Reshaping a minibinder against a Rhodobacterales chemotaxis protein

The surface this binder covers consists of two helical stretches and the proline-bearing loop between them, a mix of acidic and hydrophobic side chains. It belongs to a chemotaxis protein from Rhodobacterales, possibly a single domain of it.

Target sequence: MSTSIPLNILMERLGKQLHRLAEMGADIEDAVGRTISRTAPSPSDLPTLQEIDNLVQSLQGLAGYVERLADQVDTIVRVDTSEPIRAVNQKSLAAVLIGCDTVAVEAGSADFF

Starting binder, 78 residues: SEELLEFLRFFVRVRFRRAVQELKKEDPNFDISDPDTVERIYRRVFERLSEIFPDLRSDPELQKVFLESFKRNLRLAR

A model of the two together, with the target as the first chain:
């Protein structure tokens, strides 16, 4: 029943997650760079860094695009997330997208992922 | 080494782009022609590059390549 979410809010949440992923990619890029700078780089390492940077730029672009689309969506527009959320296997990500930060676990009961 | 200098140039390019993106979000009056804006970009890029390449603070050849690469990115951004 309460799986209906304003589309603009869902898009804003998605944009924030894409920004978080881009930041993680940038951190990985820097860590790889520090390792390479200390251990003598090879020519084959540069294409790998370029691919990481392409990933970061793509995530930033998607995040910005989705956020700008959200600005154009009327707050009255809602979507049912019950089917689409099934594509998100990572439970922590699914929880953020539907607006649930915690999952209550009853003491003494078996709980499935 | 030549490989190290290529990696330095790569990171200058990447971090220049990100510094500009960040400053545009922070400052609605962002102007790449403004010397104060260029100084803010320079500080962000140099600080990050020094974390990745610790010798940048002390090696004149690295400093020269850093500055040449920074100026190139600035010209391309105008």
């Amino acid at each position: 029943m309460s799986t209906s979410i304003p589309l603009n809010i869902l898009m804003e949440r998605l944009g924030k997650q894409l920004h978080r992923l881009a930041e993680m990619g940038a951190d990985i890029e820097d860590a790889v760079g520090r390792t390479i700078s200390r251990t003598a780089p090879s020519p084959s390492d540069l294409p790998t860094l370029q691919e990481i940077d392409n990933l970061v730029q793509s995530l930033q672009g998607l995040a910005g695009y989705v956020e700008r689309l959200a600005d154009q969506v009327d707050t009255i527009v809602r979507v049912d997330t019950s089917e689409p959320i099934r594509a998100v296997n990572q439970k922590s990500l699914a929880a953020v997208l539907i607006g649930c930060d915690t999952v209550a676990v009853e003491a003494g009961s078996a709980d499935f992922f | 080494s030549e490989e190290l200098l290529e990696f330095l140039r790569f990171f200058v390019r990447v971090r220049f782009r990100r510094a500009v993106q960040e400053l545009k979000k922070e400052d609605p009056n962002f102007d790449i022609s403004d010397p104060d804006t260029v100084e803010r970009i320079y500080r962000r890029v140099f600080e990050r590059l020094s974390e990745i390449f610790p010798d940048l603070r002390s090696d004149p050849e690295l400093q020269k390549v850093f500055l040449e690469s920074f100026k190139r990115n600035l010209r391309l951004a105008r």

The binder began with its first helix along this surface and its second helix contributing at one side. All structures were modelled, and computation rather than measurement decided whether a mutation strengthened, weakened or preserved binding.

1. With histidine in place of Phe10 and asparagine in place of Arg15, the complex was predicted to be about as stable as before. His10 hydrogen-bonded to the target's Glu29 and stayed against Leu46, Leu49 and Gln50. Asn15 lost the salt bridge to the target's Asp30, which the binder's Arg18 picked up. Gains and losses may have cancelled, and the starting design was kept.

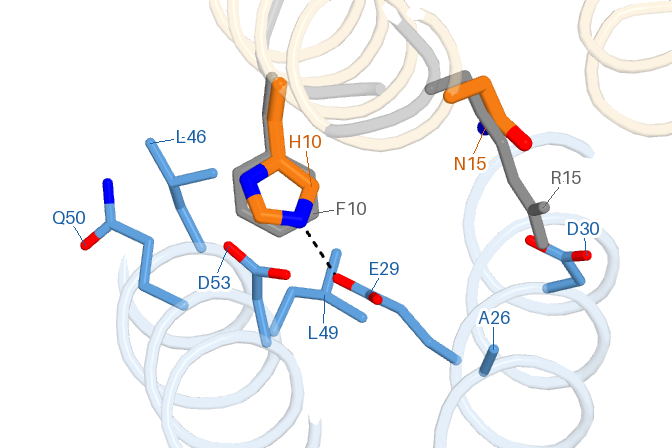
Histidine in place of Phe10 and asparagine in place of Arg15 near the target's Glu29, Asp30 and Leu49, with old side chains gray, new ones orange and target residues blue. These views use one predicted model apiece and draw its polar contacts as dashes; the text counts only contacts that most of the models share.

2. A variant with glutamine in place of Leu4, asparagine in place of Arg15 and histidine in place of Arg18 performed worse in prediction than the starting design. It could not be placed reliably on the target. Removing both arginines plausibly left no substitute partner for the target's Asp30, though Leu4's contact with the target's Ser37 was also at stake.

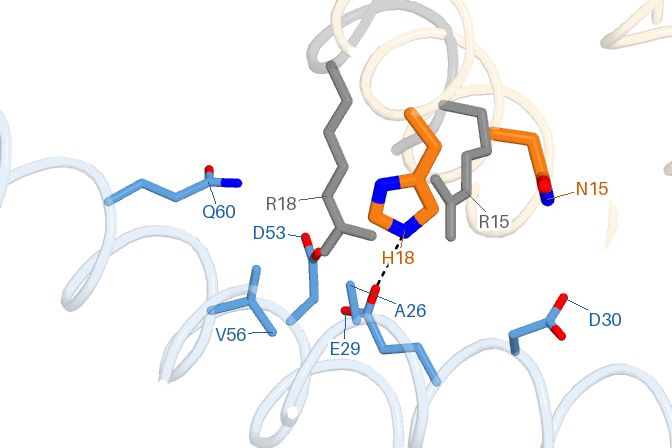
Histidine in place of Arg18 and asparagine in place of Arg15, with the target's Ala26, Glu29 and Asp30.

3. Swapped in together, lysine in place of Arg15 and arginine in place of Lys25 boosted predicted binding. Lys15 preserved the salt bridge to the target's Asp30, while Arg25 made no lasting contact. The binder's Arg18 now paired with the target's Glu23, a possible source of the gain, although Val14 slipped off the target's Asp53. Both mutations were carried forward.

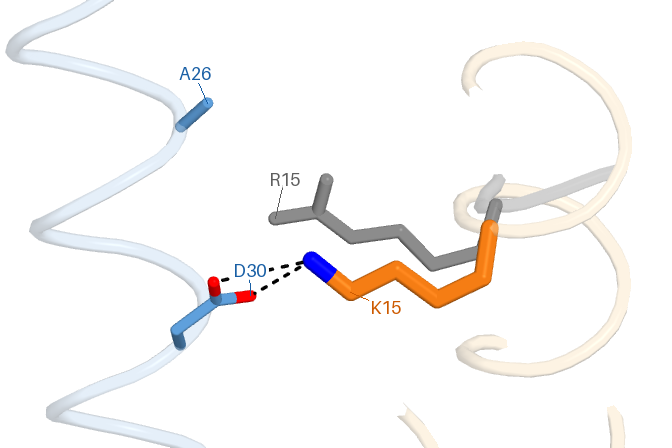
Lysine in place of Arg15, with the target's Ala26 and Asp30.

4. Given leucine in place of Glu3, glutamine in place of Glu6 and histidine in place of Phe10, the complex was expected to be more stable. Where Glu3 had met only the target's Pro41, Leu3 also covered Ser42 and Pro43. His10 again hydrogen-bonded to the target's Glu29, and Gln6 stayed peripheral. Hydrophobic cover for the prolines and less negative charge facing an acidic surface could both have helped. All three mutations joined the best design so far.

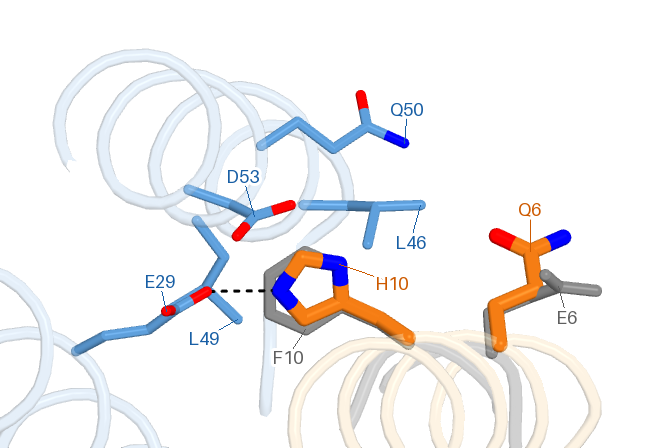
Histidine in place of Phe10 and glutamine in place of Glu6, with the target's Glu29, Leu46, Leu49 and Gln50.

5. The variant carrying alanine in place of Val14, phenylalanine in place of Gln21 and lysine in place of Arg48 was predicted to do worse than the best design so far. Ala14 hardly reached the target's Glu29 and Asp53, which valine had touched. Phe21 traded a hydrogen bond to the target's Gln60 for packing there and at His19. Lys48 gained a salt bridge to the target's Asp30, but Arg18 lost its own to Glu23.

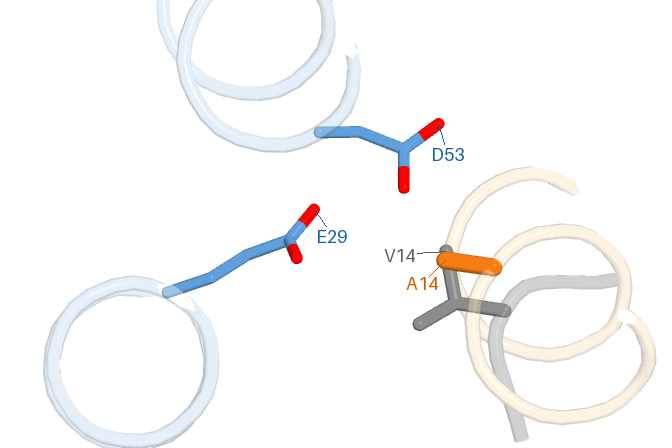
Alanine in place of Val14, with the target's Glu29 and Asp53.

6. Introducing tyrosine in place of Arg13, methionine in place of Arg18 and serine in place of Ile52 sharply impaired predicted binding. Salt bridges to the target's Asp53 and Glu23 gave way to a hydrogen bond with Gln57 and a contact with Ala26. On the binder's second helix, Ile52 had lain across the target's Asp30, Gly33 and Arg34, with a backbone hydrogen bond to Ser37. The small serine only grazed that patch.

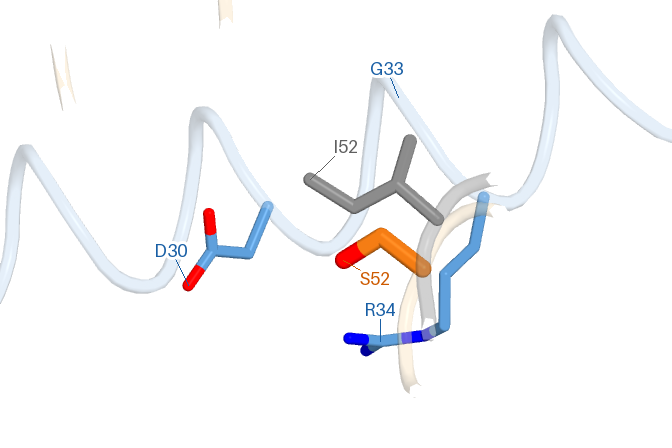
Serine in place of Ile52, with the target's Asp30, Gly33 and Arg34.

7. With isoleucine in place of Phe11 and phenylalanine in place of Gln21, the modelled complex was far less stable. Phe11 had spanned the target's Glu29, Gly33 and Leu49, whereas Ile11 merely brushed Leu49. Glycine has no side chain, leaving room that a broad ring probably fills better than a branched chain. Phe21 again gave up the hydrogen bond to the target's Gln60, and Arg18 left Glu23.

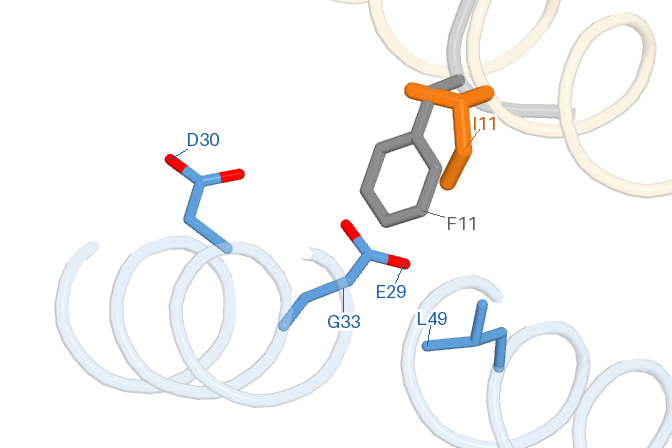
Isoleucine in place of Phe11, with the target's Glu29, Asp30, Gly33 and Leu49.

8. The variant with tyrosine in place of Arg13 and glutamine in place of Ile52 fared far worse in prediction than the best design so far. Gln52 held only the target's Arg34, and the binder's neighboring Phe53 came off Ser37. Tyr13 again forfeited the salt bridge to the target's Asp53. Neither polar replacement had reproduced isoleucine's fit, but both came with Tyr13, so the blame could not be divided.

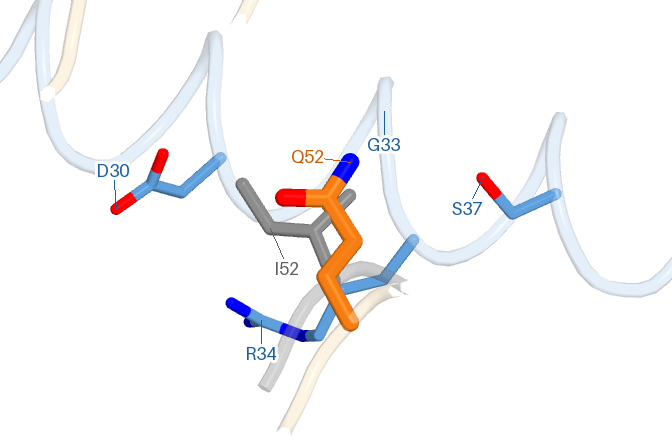
Glutamine in place of Ile52, with the target's Asp30, Gly33, Arg34 and Ser37.

9. Putting lysine in place of Leu3 and serine in place of His10 greatly weakened predicted binding. Lys3 retained only Pro41 of the target's loop. Ser10 lost the hydrogen bond to the target's Glu29 and most of the packing around Leu46, Leu49 and Gln50. Polarity alone seemed insufficient at position 10 without the bulk of a ring.

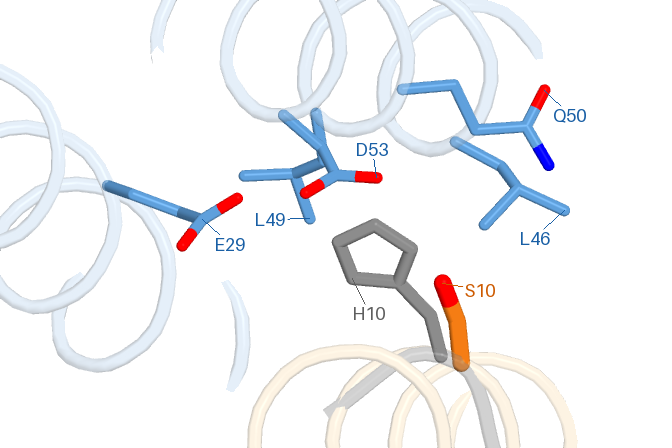
Serine in place of His10, with the target's Glu29, Leu46, Leu49 and Gln50.

10. Once the binder had phenylalanine in place of Leu3, threonine in place of Arg17 and glutamate in place of Gln21, the complex was expected to be much less stable. Phe3 kept the target's prolines but missed Ser42. Thr17 abandoned the salt bridge to the target's Asp53 and the contact with Gln57, and Glu21 lost the hydrogen bond to Gln60. The shift toward negative charge probably suited this acidic face poorly.

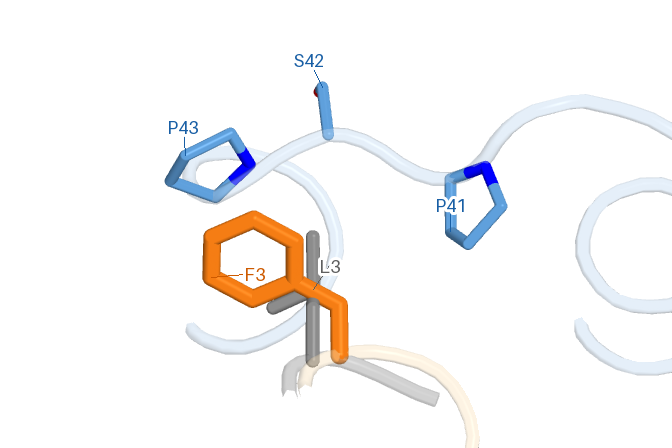
Phenylalanine in place of Leu3, with the target's Pro41, Ser42 and Pro43.

11. A variant with valine in place of Phe7 and phenylalanine in place of Gln21 was predicted to outperform the best design so far. Val7 kept the target's Ile36 and Leu49 while releasing Pro41, Asp45 and Leu46, and the binder's Leu4 settled against Pro41. Phe21 had no consistent target contact. The smaller valine may have let the helix seat better, but the contacts did not clearly explain the gain. Both mutations were kept.

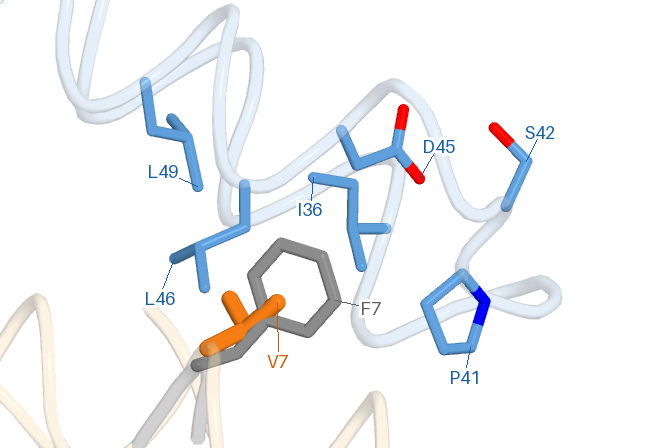
Valine in place of Phe7, with the target's Ile36, Pro41, Leu46 and Leu49.

12. Together, isoleucine in place of Phe11, serine in place of Arg57 and aspartate in place of Leu67 severely impaired predicted binding. Ile11 only skimmed the target's Gly33 and Leu49, while the binder's Val7 lost Leu49 and Ile52 lost Asp30. Binder positions 57 and 67 lay away from the interface, though a charge replacing leucine might have disturbed the fold.

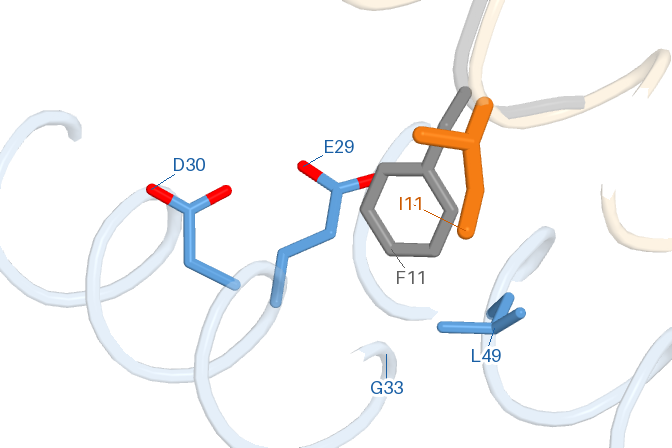
Isoleucine in place of Phe11, beside the target's Gly33 and Leu49.

13. With isoleucine in place of Phe11, glycine in place of Glu51 and glutamate in place of Arg72, the complex was computed to be less stable. Ile11 again made little contact, and His10 lost its hydrogen bond to the target's Glu29. Binder position 51 stayed marginal and 72 out of reach, making the missing ring the likeliest cause.

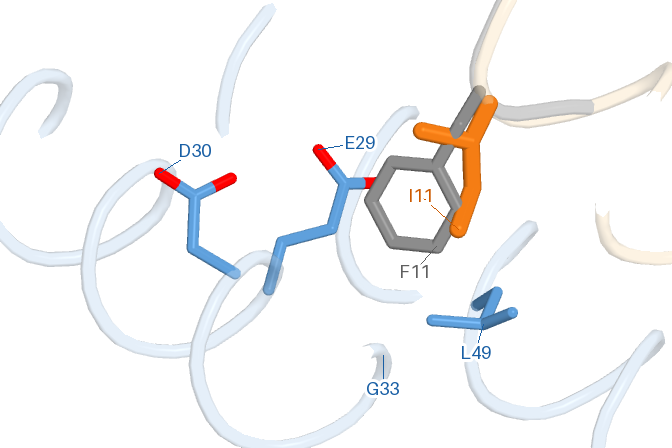
Isoleucine in place of Phe11, near the target's Glu29, Gly33 and Leu49.

14. The variant combining isoleucine in place of Phe11 and alanine in place of Val14 trailed the best design so far in prediction. Ile11 rested on the target's Leu49 alone, and Ala14 largely lost Asp53. New bonds from His10 to the backbone of the target's Leu49 and from Lys15 to Glu29 apparently could not offset the thinner packing.

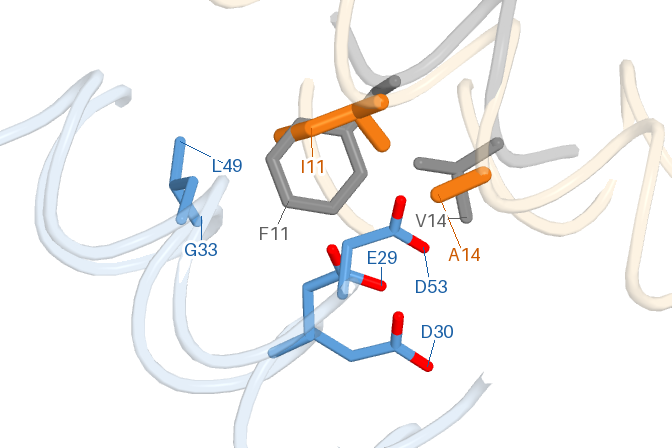
Isoleucine in place of Phe11 and alanine in place of Val14, with the target's Glu29, Gly33, Leu49 and Asp53.

15. Swapping in isoleucine in place of Phe11 and alanine in place of Val45 reduced predicted binding. Binder position 45 had no regular target contact either way. Ile11 again held only the target's Leu49, while Val7 lost that leucine and His10 lost its bond to Glu29, suggesting that Phe11 also steadied its neighbors.

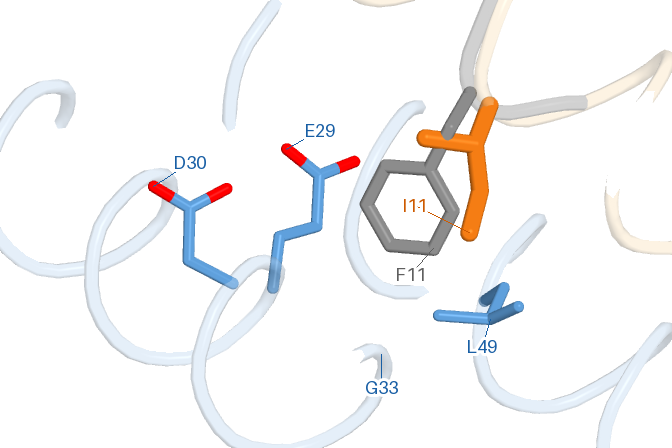
Isoleucine in place of Phe11, with the target's Asp30, Gly33 and Leu49.

16. With lysine in place of Val7, alanine in place of Phe11 and serine in place of Arg17, the complex was predicted to be far less stable. No dependable binding arrangement emerged, so the new contacts were unknown. The mutations had put a charge where valine met the target's Ile36 and Leu49, removed the ring over Gly33 and taken away a partner for Asp53.

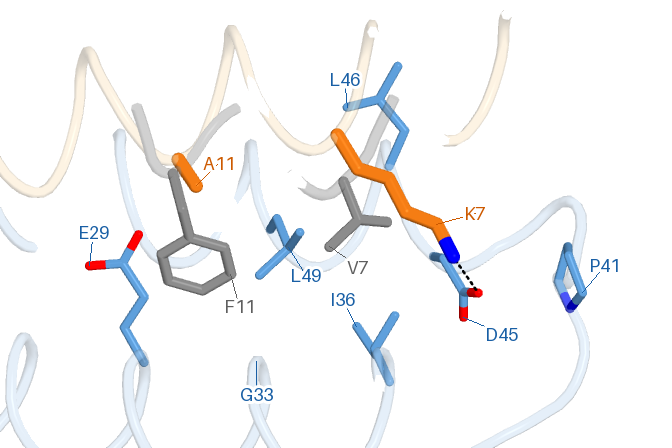
Lysine in place of Val7 and alanine in place of Phe11, with the target's Gly33, Ile36 and Leu49.

17. A variant with valine in place of Ile41 and glycine in place of Glu51 performed on par with the best design so far in prediction, and was not adopted. Binder position 41 stayed off the interface, and 51 only grazed the target's Arg34 before and after. This suggested that Gly51 had contributed little to the loss in round 13.

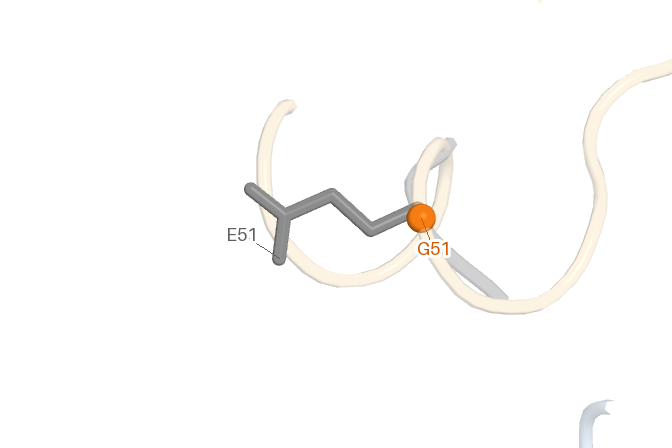
Glycine in place of Glu51, with no target residue close enough to be drawn.

The best design overall came from round 11 and carried Leu3, Gln6, Val7, His10, Lys15, Phe21 and Arg25. It was predicted to bind far better than the start, with a confidently modelled interface.

Final binder: SELLLQVLRHFVRVKFRRAVFELKREDPNFDISDPDTVERIYRRVFERLSEIFPDLRSDPELQKVFLESFKRNLRLAR

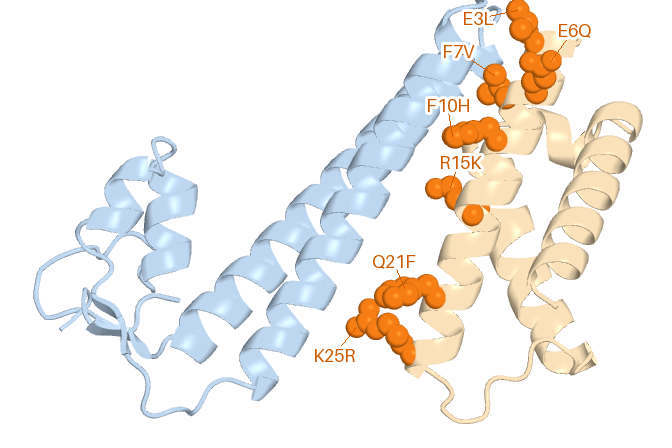
The whole final complex, with the target pale blue, the binder pale orange and side chains that differ from the start as orange spheres.

The predictions favor a hydrophobic strip on the binder's first helix: leucines at 3 and 4 against the target's proline loop, a compact valine at 7 against Ile36 and Leu49, phenylalanine at 11 over Gly33, and valine at 14 beside Asp53. Binder position 10 suits a ring, with histidine also able to bond to the target's Glu29. Positive side chains at 15, 17 and 18 meet the target's Asp30, Asp53 and Glu23, respectively, while the binder's Ile52 and Phe53 cover the patch from Asp30 to Ser37.

The predictions argue against losing the ring at 11, shrinking 10 or 14, putting lysine at 3 or 7, making 52 polar, or stripping arginines from 13, 17 and 18. Mutations always came in groups, so these preferences are inferences, with the most repeated support for keeping Phe11.